# Fitting a minibinder to a glutaredoxin-like domain protein

The surface covered by the binder runs from the target's N-terminal helix, across neighbouring helices, to a cluster of loops around a CPYC motif. The target is a bacterial glutaredoxin-like domain protein, and the binder has 92 residues. Every structure and outcome here is a model's prediction, untested by experiment.

Target sequence: MYIDDQLKEELQKVLSVLTKDVKIVFFTQELECQYCRETKGILTELADINDRLHLEVKNFVNDKADAEKYGVDKIPATVLLDENGKDYGIRYYGIPSGYEFASLLEDIKMLGTGVTGLPQEIEEEVKKIDKPVHMQVFVTPTCPYCPQAVITAHKFAYLNDNIKSDMVEATEFPHLSQKYNVRGVPRTVINESAFLEGAAPEQTVLEKVKEALNTIIV

Starting binder: QSALRRFRRVLRRHLRNRRPFYSDDATRIILLQFEQIFLSILADSGDDDDALEAMARFLGFFDDDPNGMFRFDPDNPRDRRLLRLFLSFFQQ

Backbone model:
């Protein structure tokens, strides 16, 4: 049991704000996946709390066509979709536990209400971005600053189809953490070459995205 | 009860001092989730101070970084082992 009765009661209240269905597509595997079982358990119990949450569990190997459709190349992977199955590019790679459970909850509320909570000025600027952006936010579940970075990146993805944003749990993907020189979390990697250390206000994250898009890559 | 009240006080102070930008709903959910884990650790150890110390290590209560960053070494097996131990207290 991952969600006890007290936590469940509070989640029922929080999720009562949903006015739209939210679809969760979870890619897992029985073998050679460190936290697939635990992530499946958390998502299964969460989806049982509210009738607007729909969990679909996929096998990473047997459902390869679906994994390719969503660009899923590592597991455990959680794909969040709106009521129409629209993919905004909001991803979780690794277990969304500890502090990151807050990130998952805020994403579900955003998809289920259509409200980001960003200042209007920032929303307008994010919507103007006209080049591909890939944000990877490296985290651990015990990092209190990490949800702010994940939530901001996922809000940007929600607002603009050019933006795809991943939570990446750093201990589950050590080769990626090494590739991007992750020595502290959160670390946000933008388009493979620009990065932001630590949690930052939404305006600062937006400025870093714009900077990454204006940098000449040789 | 007394251990749980101490844990709640420390966790709330920790979140307030670090000023993470969570909604009120997210904050309540985080508190309840960590209380669930704390009670599991307390039942396993049977010692209030040991349970509080374990949670403090897991959640970085003693690491105060004003830049909003939590140090991590992906190559350090201690960091991976600590996360695995933390997650083991979700199972019943």
């Amino acid at each position: 049991m991952y969600i006890d009765d007290q936590l469940k009661e509070e989640l029922q209240k929080v999720l009562s704000v949903l006015t739209k269905d939210v679809k969760i597509v979870f890619f897992t595997q029985e073998l050679e996946c460190q936290y697939c079982r635990e992530t499946k358990g958390i998502l299964t119990e969460l989806a049982d709390i509210n009738d607007r949450l729909h969990l679909e569990v996929k096998n990473f190997v047997n459902d390869k066509a679906d994994a390719e459709k969503y660009g899923v190349d590592k597991i455990p992977a959680t794909v969040l979709l709106d009521e129409n199955g629209k993919d905004y590019g909001i991803r979780y790679y690794g277990i969304p536990s500890g502090y990151e459970f807050a990130s998952l909850l805020e994403d579900i509320k955003m998809l289920g209400t259509g409200v980001t909570g960003l200042p209007q000025e920032i929303e307008e600027e994010v919507k103007k971005i006209d080049k591909p952006v890939h944000m990877q936010v490296f985290v651990t579940p015990t990092c209190p600053y990490c949800p702010q970075a994940v939530i901001t990146a996922h809000k940007f993805a929600y607002l603009n189809d050019n933006i795809k944003s991943d939570m990446v749990e750093a201990t589950e993907f050590p080769h990626l953490s090494q590739k991007y020189n992750v020595r502290g979390v959160p670390r946000t990697v933008i388009n493979e070459s620009a990065f932001l250390e630590g949690a930052a206000p939404e305006q600062t994250v937006l400025e870093k995205v714009k900077e990454a898009l204006n940098t000449i890559i040789v | 009860q007394s251990a749980l009240r101490r844990f709640r006080r420390v966790l709330r102070r920790h979140l307030r001092n670090r000023r993470p930008f969570y909604s009120d709903d997210a904050t309540r959910i985080i508190l309840l989730q960590f209380e669930q884990i704390f009670l599991s650790i307390l039942a396993d150890s049977g010692d209030d101070d040991d349970a509080l110390e374990a949670m403090a290590r897991f959640l970085g209560f003693f690491d105060d970084d004003p830049n909003g960053m939590f140090r991590f070494d992906p190559d350090n097996p201690r960091d991976r082992r600590l996360l695995r131990l933390f997650l083991s207290f979700f199972q019943q």

Each mutant is compared with the parent sequence, meaning the best design so far. Edits always refer to the binder.

## The binder's loops and the edges of the interface

Is the interaction with the target likely to be reinforced by Y22F, F70L and F72L?

Prediction: No, likely undermined. All three sit in loops. Without its hydroxyl, residue 22 loses a hydrogen bond to the target's P144 backbone, though it gains Y99 and A102. The leucines keep their backbone hydrogen bonds, but L70 stops packing against target P144 and V185, and L72 against A170 and T171. Any of these losses could matter, and the parent sequence stays.

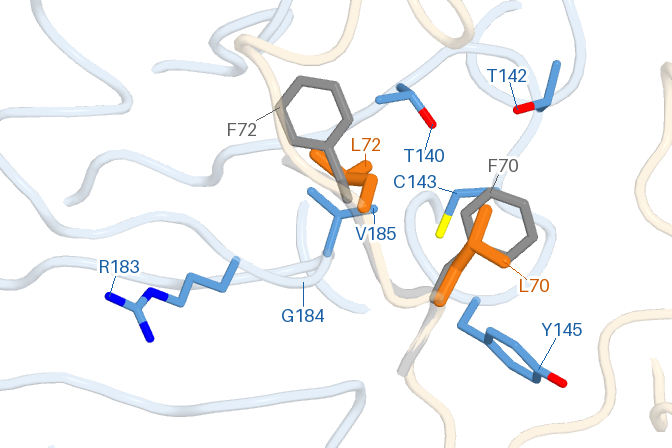
F70L and F72L near target T140, C143 and V185, with old side chains gray, new ones orange and target residues blue. Only one of the repeated predictions is pictured each time, with dashes for its possible hydrogen bonds; the discussion ignores those that don't recur across predictions.

What happens to binding if we go with F90L?

Prediction: Nothing really; it is roughly unchanged. In helix 4, leucine keeps the phenylalanine's contact with target Y2 but gives up S97. Binder Q92 gains a backbone hydrogen bond to target M1, while L59 and F72 lose contacts. The ring seems dispensable in this parent, but the edit is not kept.

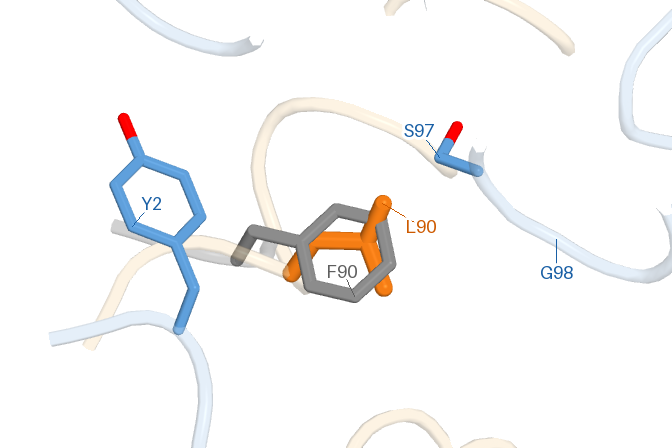
F90L beside target Y2, S97 and G98.

Should I prioritize A26M, Q33F, F58Y and M69K when choosing which binders to make?

Prediction: No, deprioritize this mutant; modelled binding falls. In helix 2, M26 reaches target A102 and L105, while F33 trades a hydrogen bond to the G98 backbone for wider nonpolar packing. Loop residue K69 forms a salt bridge with target E197, and position 58 stays marginal. Binder S23 and D75 lose hydrogen bonds, which may outweigh the gains.

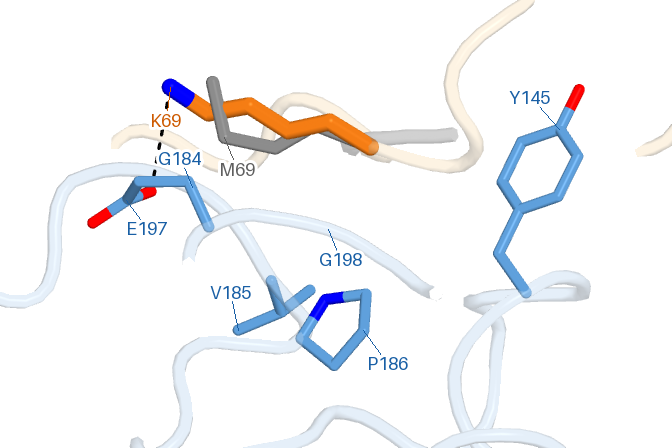
M69K near target G184, E197 and G198.

How, does R84F change binding to the target?

Prediction: It erodes binding. Either side chain at this helix 4 position only grazes target Y35, so local contacts do not explain the result. The effect may be indirect, since binder L15 loses target Y99 and F72 loses its packing against V185. R84 stays.

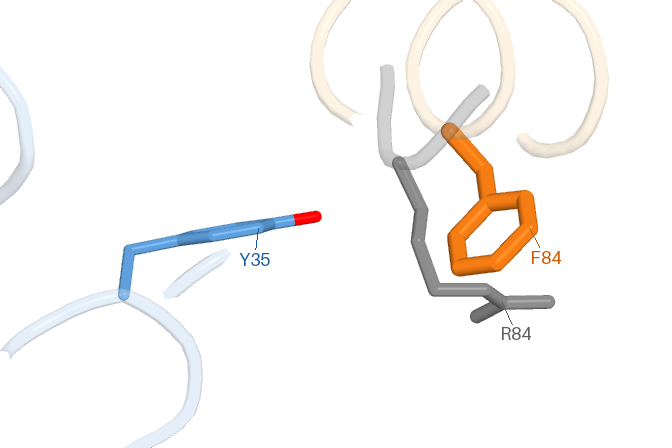
R84F beside target Y35.

## Helix 2 and the target's helical face

Could you check whether F34S gives the target a stronger partner than the parent sequence?

Prediction: No, a far weaker one, with no reliable placement on the target. Binder F34 lies against target G98 and Y99. Glycine leaves room for a ring to approach the backbone, and a small polar serine probably cannot fill that space. F34 stays.

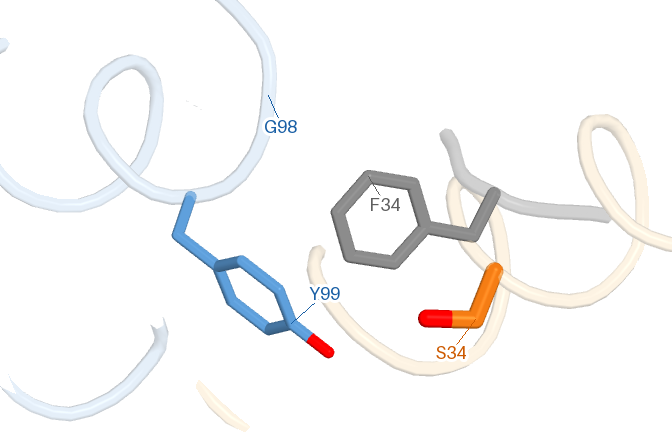
F34S beside target G98 and Y99.

Is the interaction with the target likely to be reinforced by R28Y?

Prediction: No, likely undermined severely. Tyrosine still rests against target E10 but cannot replace the arginine's salt bridge. Nearby, binder D25 also loses its salt bridge to target K109. Charge pairing appears to secure this end of helix 2, and R28 stays.

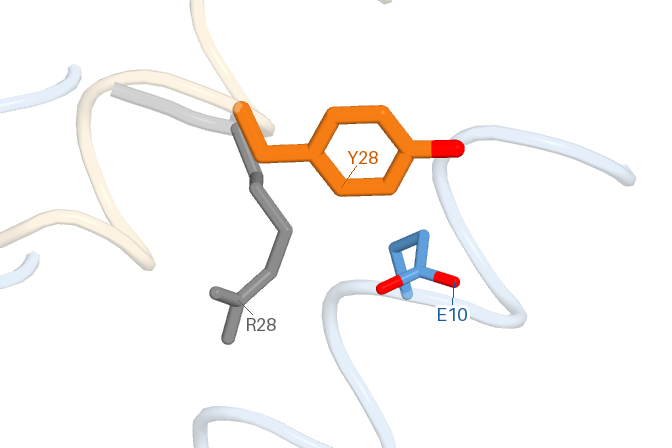
R28Y beside target E10.

What happens to binding if we go with I29V, R71L, F86Y and Q91L?

Prediction: Binding gets weaker, so none is kept. Binder I29 fits among target L7, L11, F101 and L105; the shorter valine retains these but loses E10 and V14. Y86 shifts from target G98 to T142, and L91 swaps a hydrogen bond with E38 for broader packing. Position 71 stays peripheral. A looser helix 2 is one possible cause.

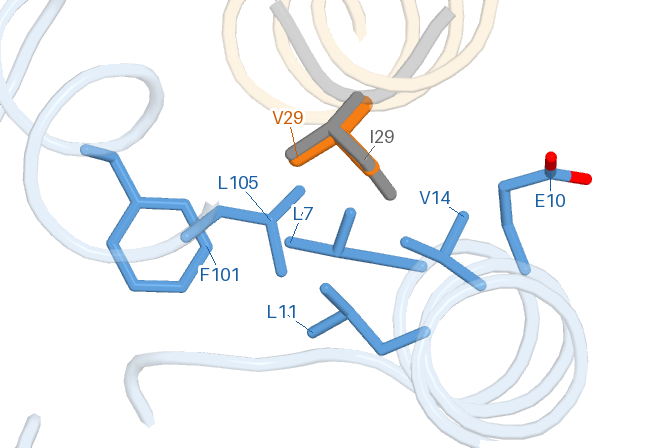
I29V among target L7, L11, V14, F101 and L105.

## Around the target's T140 to Y145 loop

Should I prioritize F58G, F70I and F72Y when choosing which binders to make?

Prediction: Yes, prioritize them; modelled binding rises, and this mutant becomes the parent sequence. I70 exchanges target P144 for Y145. Y72 keeps target T140, A170 and T171 and exchanges V185 for V182 and G184. Both retain their backbone hydrogen bonds. Position 58 in helix 3 remains marginal, although neighbouring L59 moves onto target T142. The loop may fit better, but no single edit can take the credit.

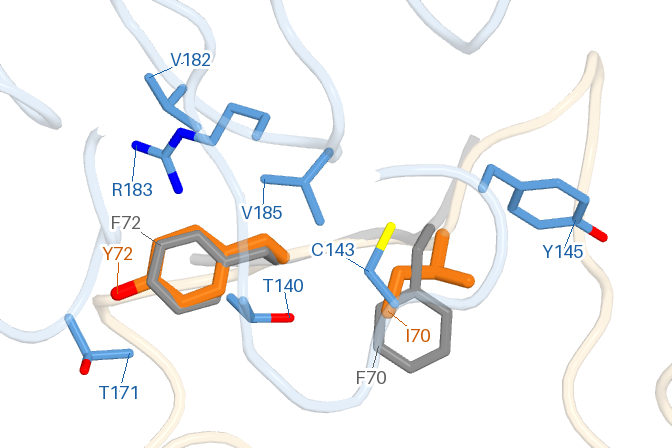
F70I and F72Y near target T140, C143, Y145, V182 and V185.

How, does F86Q change binding to the target?

Prediction: It boosts binding, and F86Q joins the parent sequence. In this parent, F86 in helix 4 rests against target T142. Glutamine keeps that contact and adds a hydrogen bond, plausibly a better match for a small polar threonine. Binder L87 also gains a backbone hydrogen bond to target Y35, while Q91 loses its bond to E38.

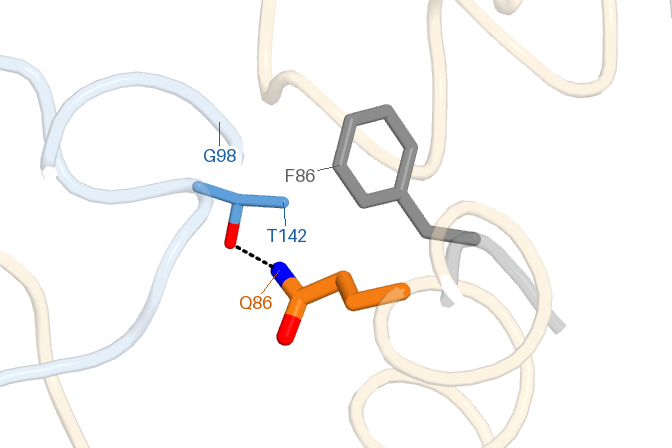
F86Q near target G98 and T142.

## The target's N-terminal region and the flanking loops

Could you check whether Q36R, N67A and L87R give the target a stronger partner than the parent sequence?

Prediction: No, a far weaker one. Q36 in helix 2 hydrogen-bonds to the backbone of target Y2 and D4; arginine merely leans against D4. R87 still touches target Y35 but loses the backbone hydrogen bond, and loop position 67 stays peripheral. Binder D25 and D65 also lose polar links. These combined losses may explain the drop, and the edits are discarded.

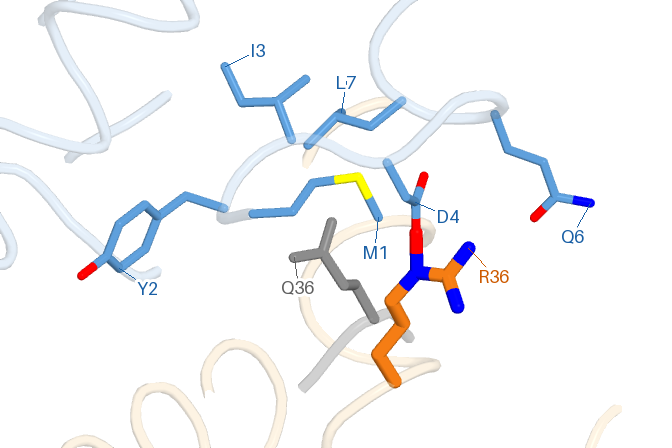
Q36R near target Y2, I3 and D4.

Is the interaction with the target likely to be reinforced by G60P, R71P and F90L?

Prediction: No, likely undermined severely. F90 now covers target S97, G98, P141 and T142, whereas leucine reaches only Y2, so this previously neutral edit may cost more here. P60 gains target P144, and P71 remains marginal. Prolines restrict the backbone and may distort the loops, consistent with binder D65 losing its hydrogen bond to target Y145 and D75 its salt bridge to R183. The parent sequence stays.

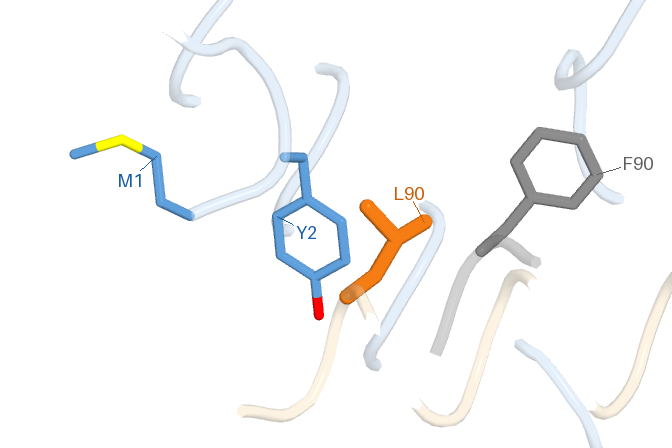
F90L near target M1 and Y2, with the old binder laid onto the new pose.

What happens to binding if we go with F21V, F34W, D50R and L87R?

Prediction: It improves, and all four enter the parent sequence. W34 keeps target G98 and Y99 and extends to P141 and T142, as its larger ring allows. V21 settles against target Q148, which phenylalanine only brushed. R87 adds target Q34 and this time retains the backbone hydrogen bond to Y35. R50 in helix 3 has no lasting contact. Tryptophan is a plausible contributor, though it is not tested alone, and L87R evidently can accompany either outcome.

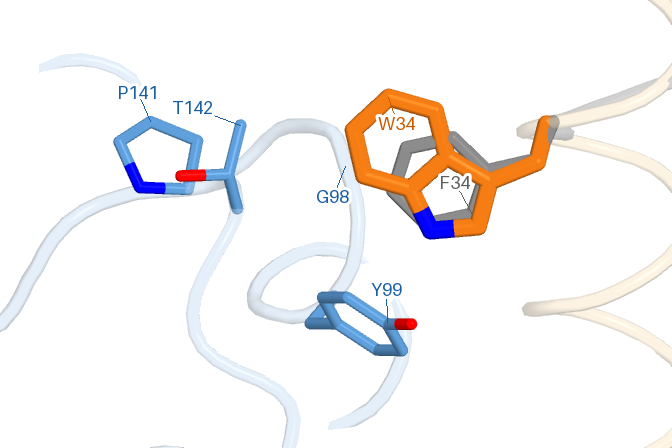
F34W against target G98, Y99, P141 and T142.

Should I prioritize V21R, G68M, R71S and R87E when choosing which binders to make?

Prediction: No, deprioritize this mutant; modelled binding falls. R21 leaves target Q148, and E87 hydrogen-bonds to Q34 but loses Y35. M68 adds packing against target Y145 while keeping its backbone bond to A199, and S71 stays peripheral. Binder S23 also loses its hydrogen bond to target E106. The added packing apparently fails to compensate.

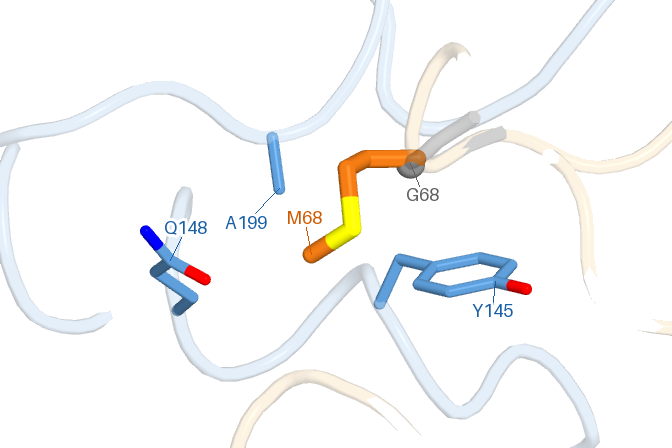
G68M near target Y145, Q148 and A199.

## The nonpolar patches

How, do I29E, Q86D, F90E and Q92E change binding to the target?

Prediction: They erode it sharply, leaving no dependable model of the complex. I29E puts a charge into the target's nonpolar patch, beside acidic E10. F90E removes a ring spanning target Y35, G98 and P141. Q86D shortens the partner of target T142, and Q92E adds charge near Y2. Burying carboxylates is probably costly, and the parent sequence stays.

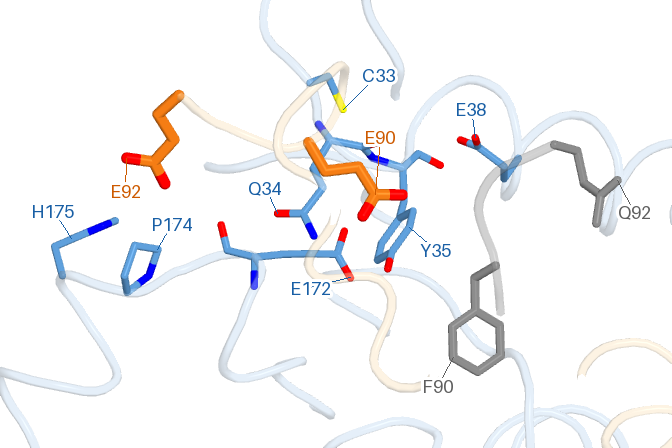
F90E and Q92E near target Q34, Y35 and E38, with the mutant laid onto the earlier design's pose.

Could you check whether L11E, L15F, I70G and Y72G give the target a stronger partner than the parent sequence?

Prediction: No, a far weaker one, whose position is uncertain. The glycines remove side chains that cover the target's T140 to Y145 loop, and may loosen the backbone that pairs with target R183 and V185. In helix 1, the other edits add charge and bulk near target Y99. Their separate effects are unknown, and none is kept.

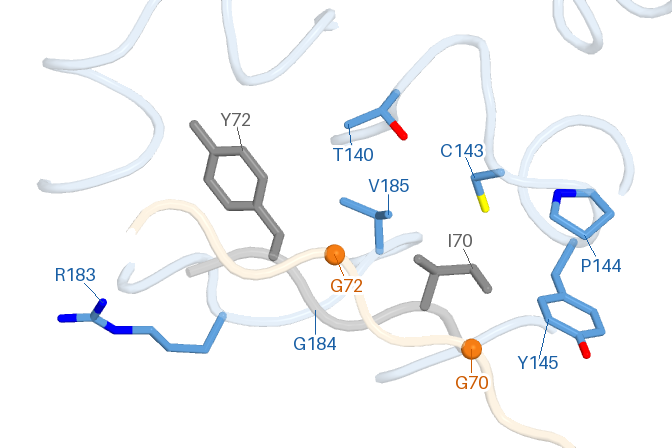
I70G and Y72G near target T140, C143, R183 and V185, with the mutant laid onto the earlier design's pose.

Is the interaction with the target likely to be reinforced by V21Q, I29W, I30W and Y72E?

Prediction: No, likely undermined severely, with no trustworthy binding arrangement. Tryptophans may overcrowd the spaces that I29 and I30 occupy against target L7, L11, Y99 and A102. Y72E replaces the ring over target T140 and A170 with a charge, and V21Q alters the contact with Q148. The parent sequence stays.

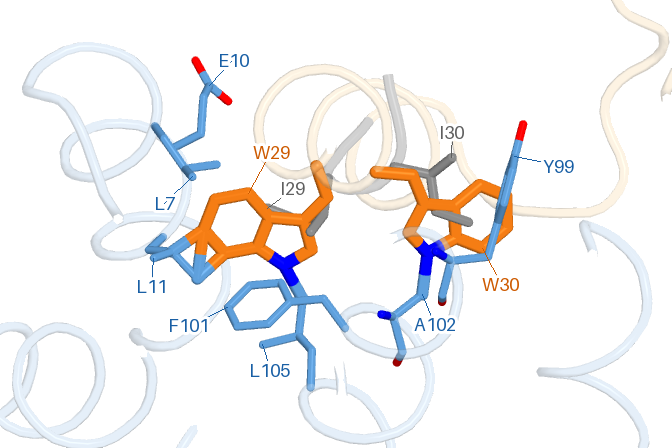
I29W and I30W among target L7, L11, Y99, F101, A102 and L105.

## The whole interface

The best design carries F21V, F34W, D50R, F58G, F70I, F72Y, F86Q and L87R. It is predicted to bind far better than the starting design, and its interface is modelled with confidence.

Final binder: QSALRRFRRVLRRHLRNRRPVYSDDATRIILLQWEQIFLSILADSGDDDRALEAMARGLGFFDDDPNGMIRYDPDNPRDRRLLRLQRSFFQQ

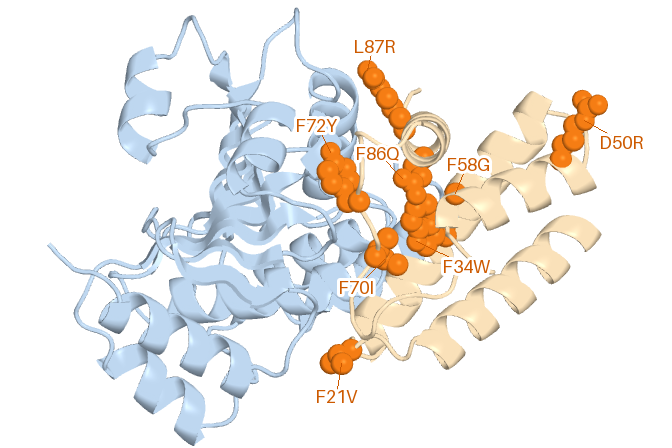
The final complex, with the target pale blue, the binder pale orange and side chains that differ from the start as orange spheres.

The predictions favor a helix 2 with medium-sized nonpolar side chains at 29 and 30, facing target L7, L11, F101 and A102, and a large aromatic at 34 over G98 and Y99. Single edits give the clearest evidence: keep a ring at binder 34, arginine at 28 to pair with target E10, and glutamine at 86 to hydrogen-bond with T142. They also favor R84 over phenylalanine, for reasons the contacts leave unclear.

Grouped edits more tentatively favor I70 and Y72 against the target's loops, with backbone bonds to V185 and R183. They also support Y22 and Q36 as hydrogen-bond partners for the target's backbone, and F90 once it reaches across to P141 and T142. The predictions argue against charge or excess bulk at 29, glycine or proline within the 70 to 72 stretch, and added packing that comes at the expense of existing hydrogen bonds and salt bridges.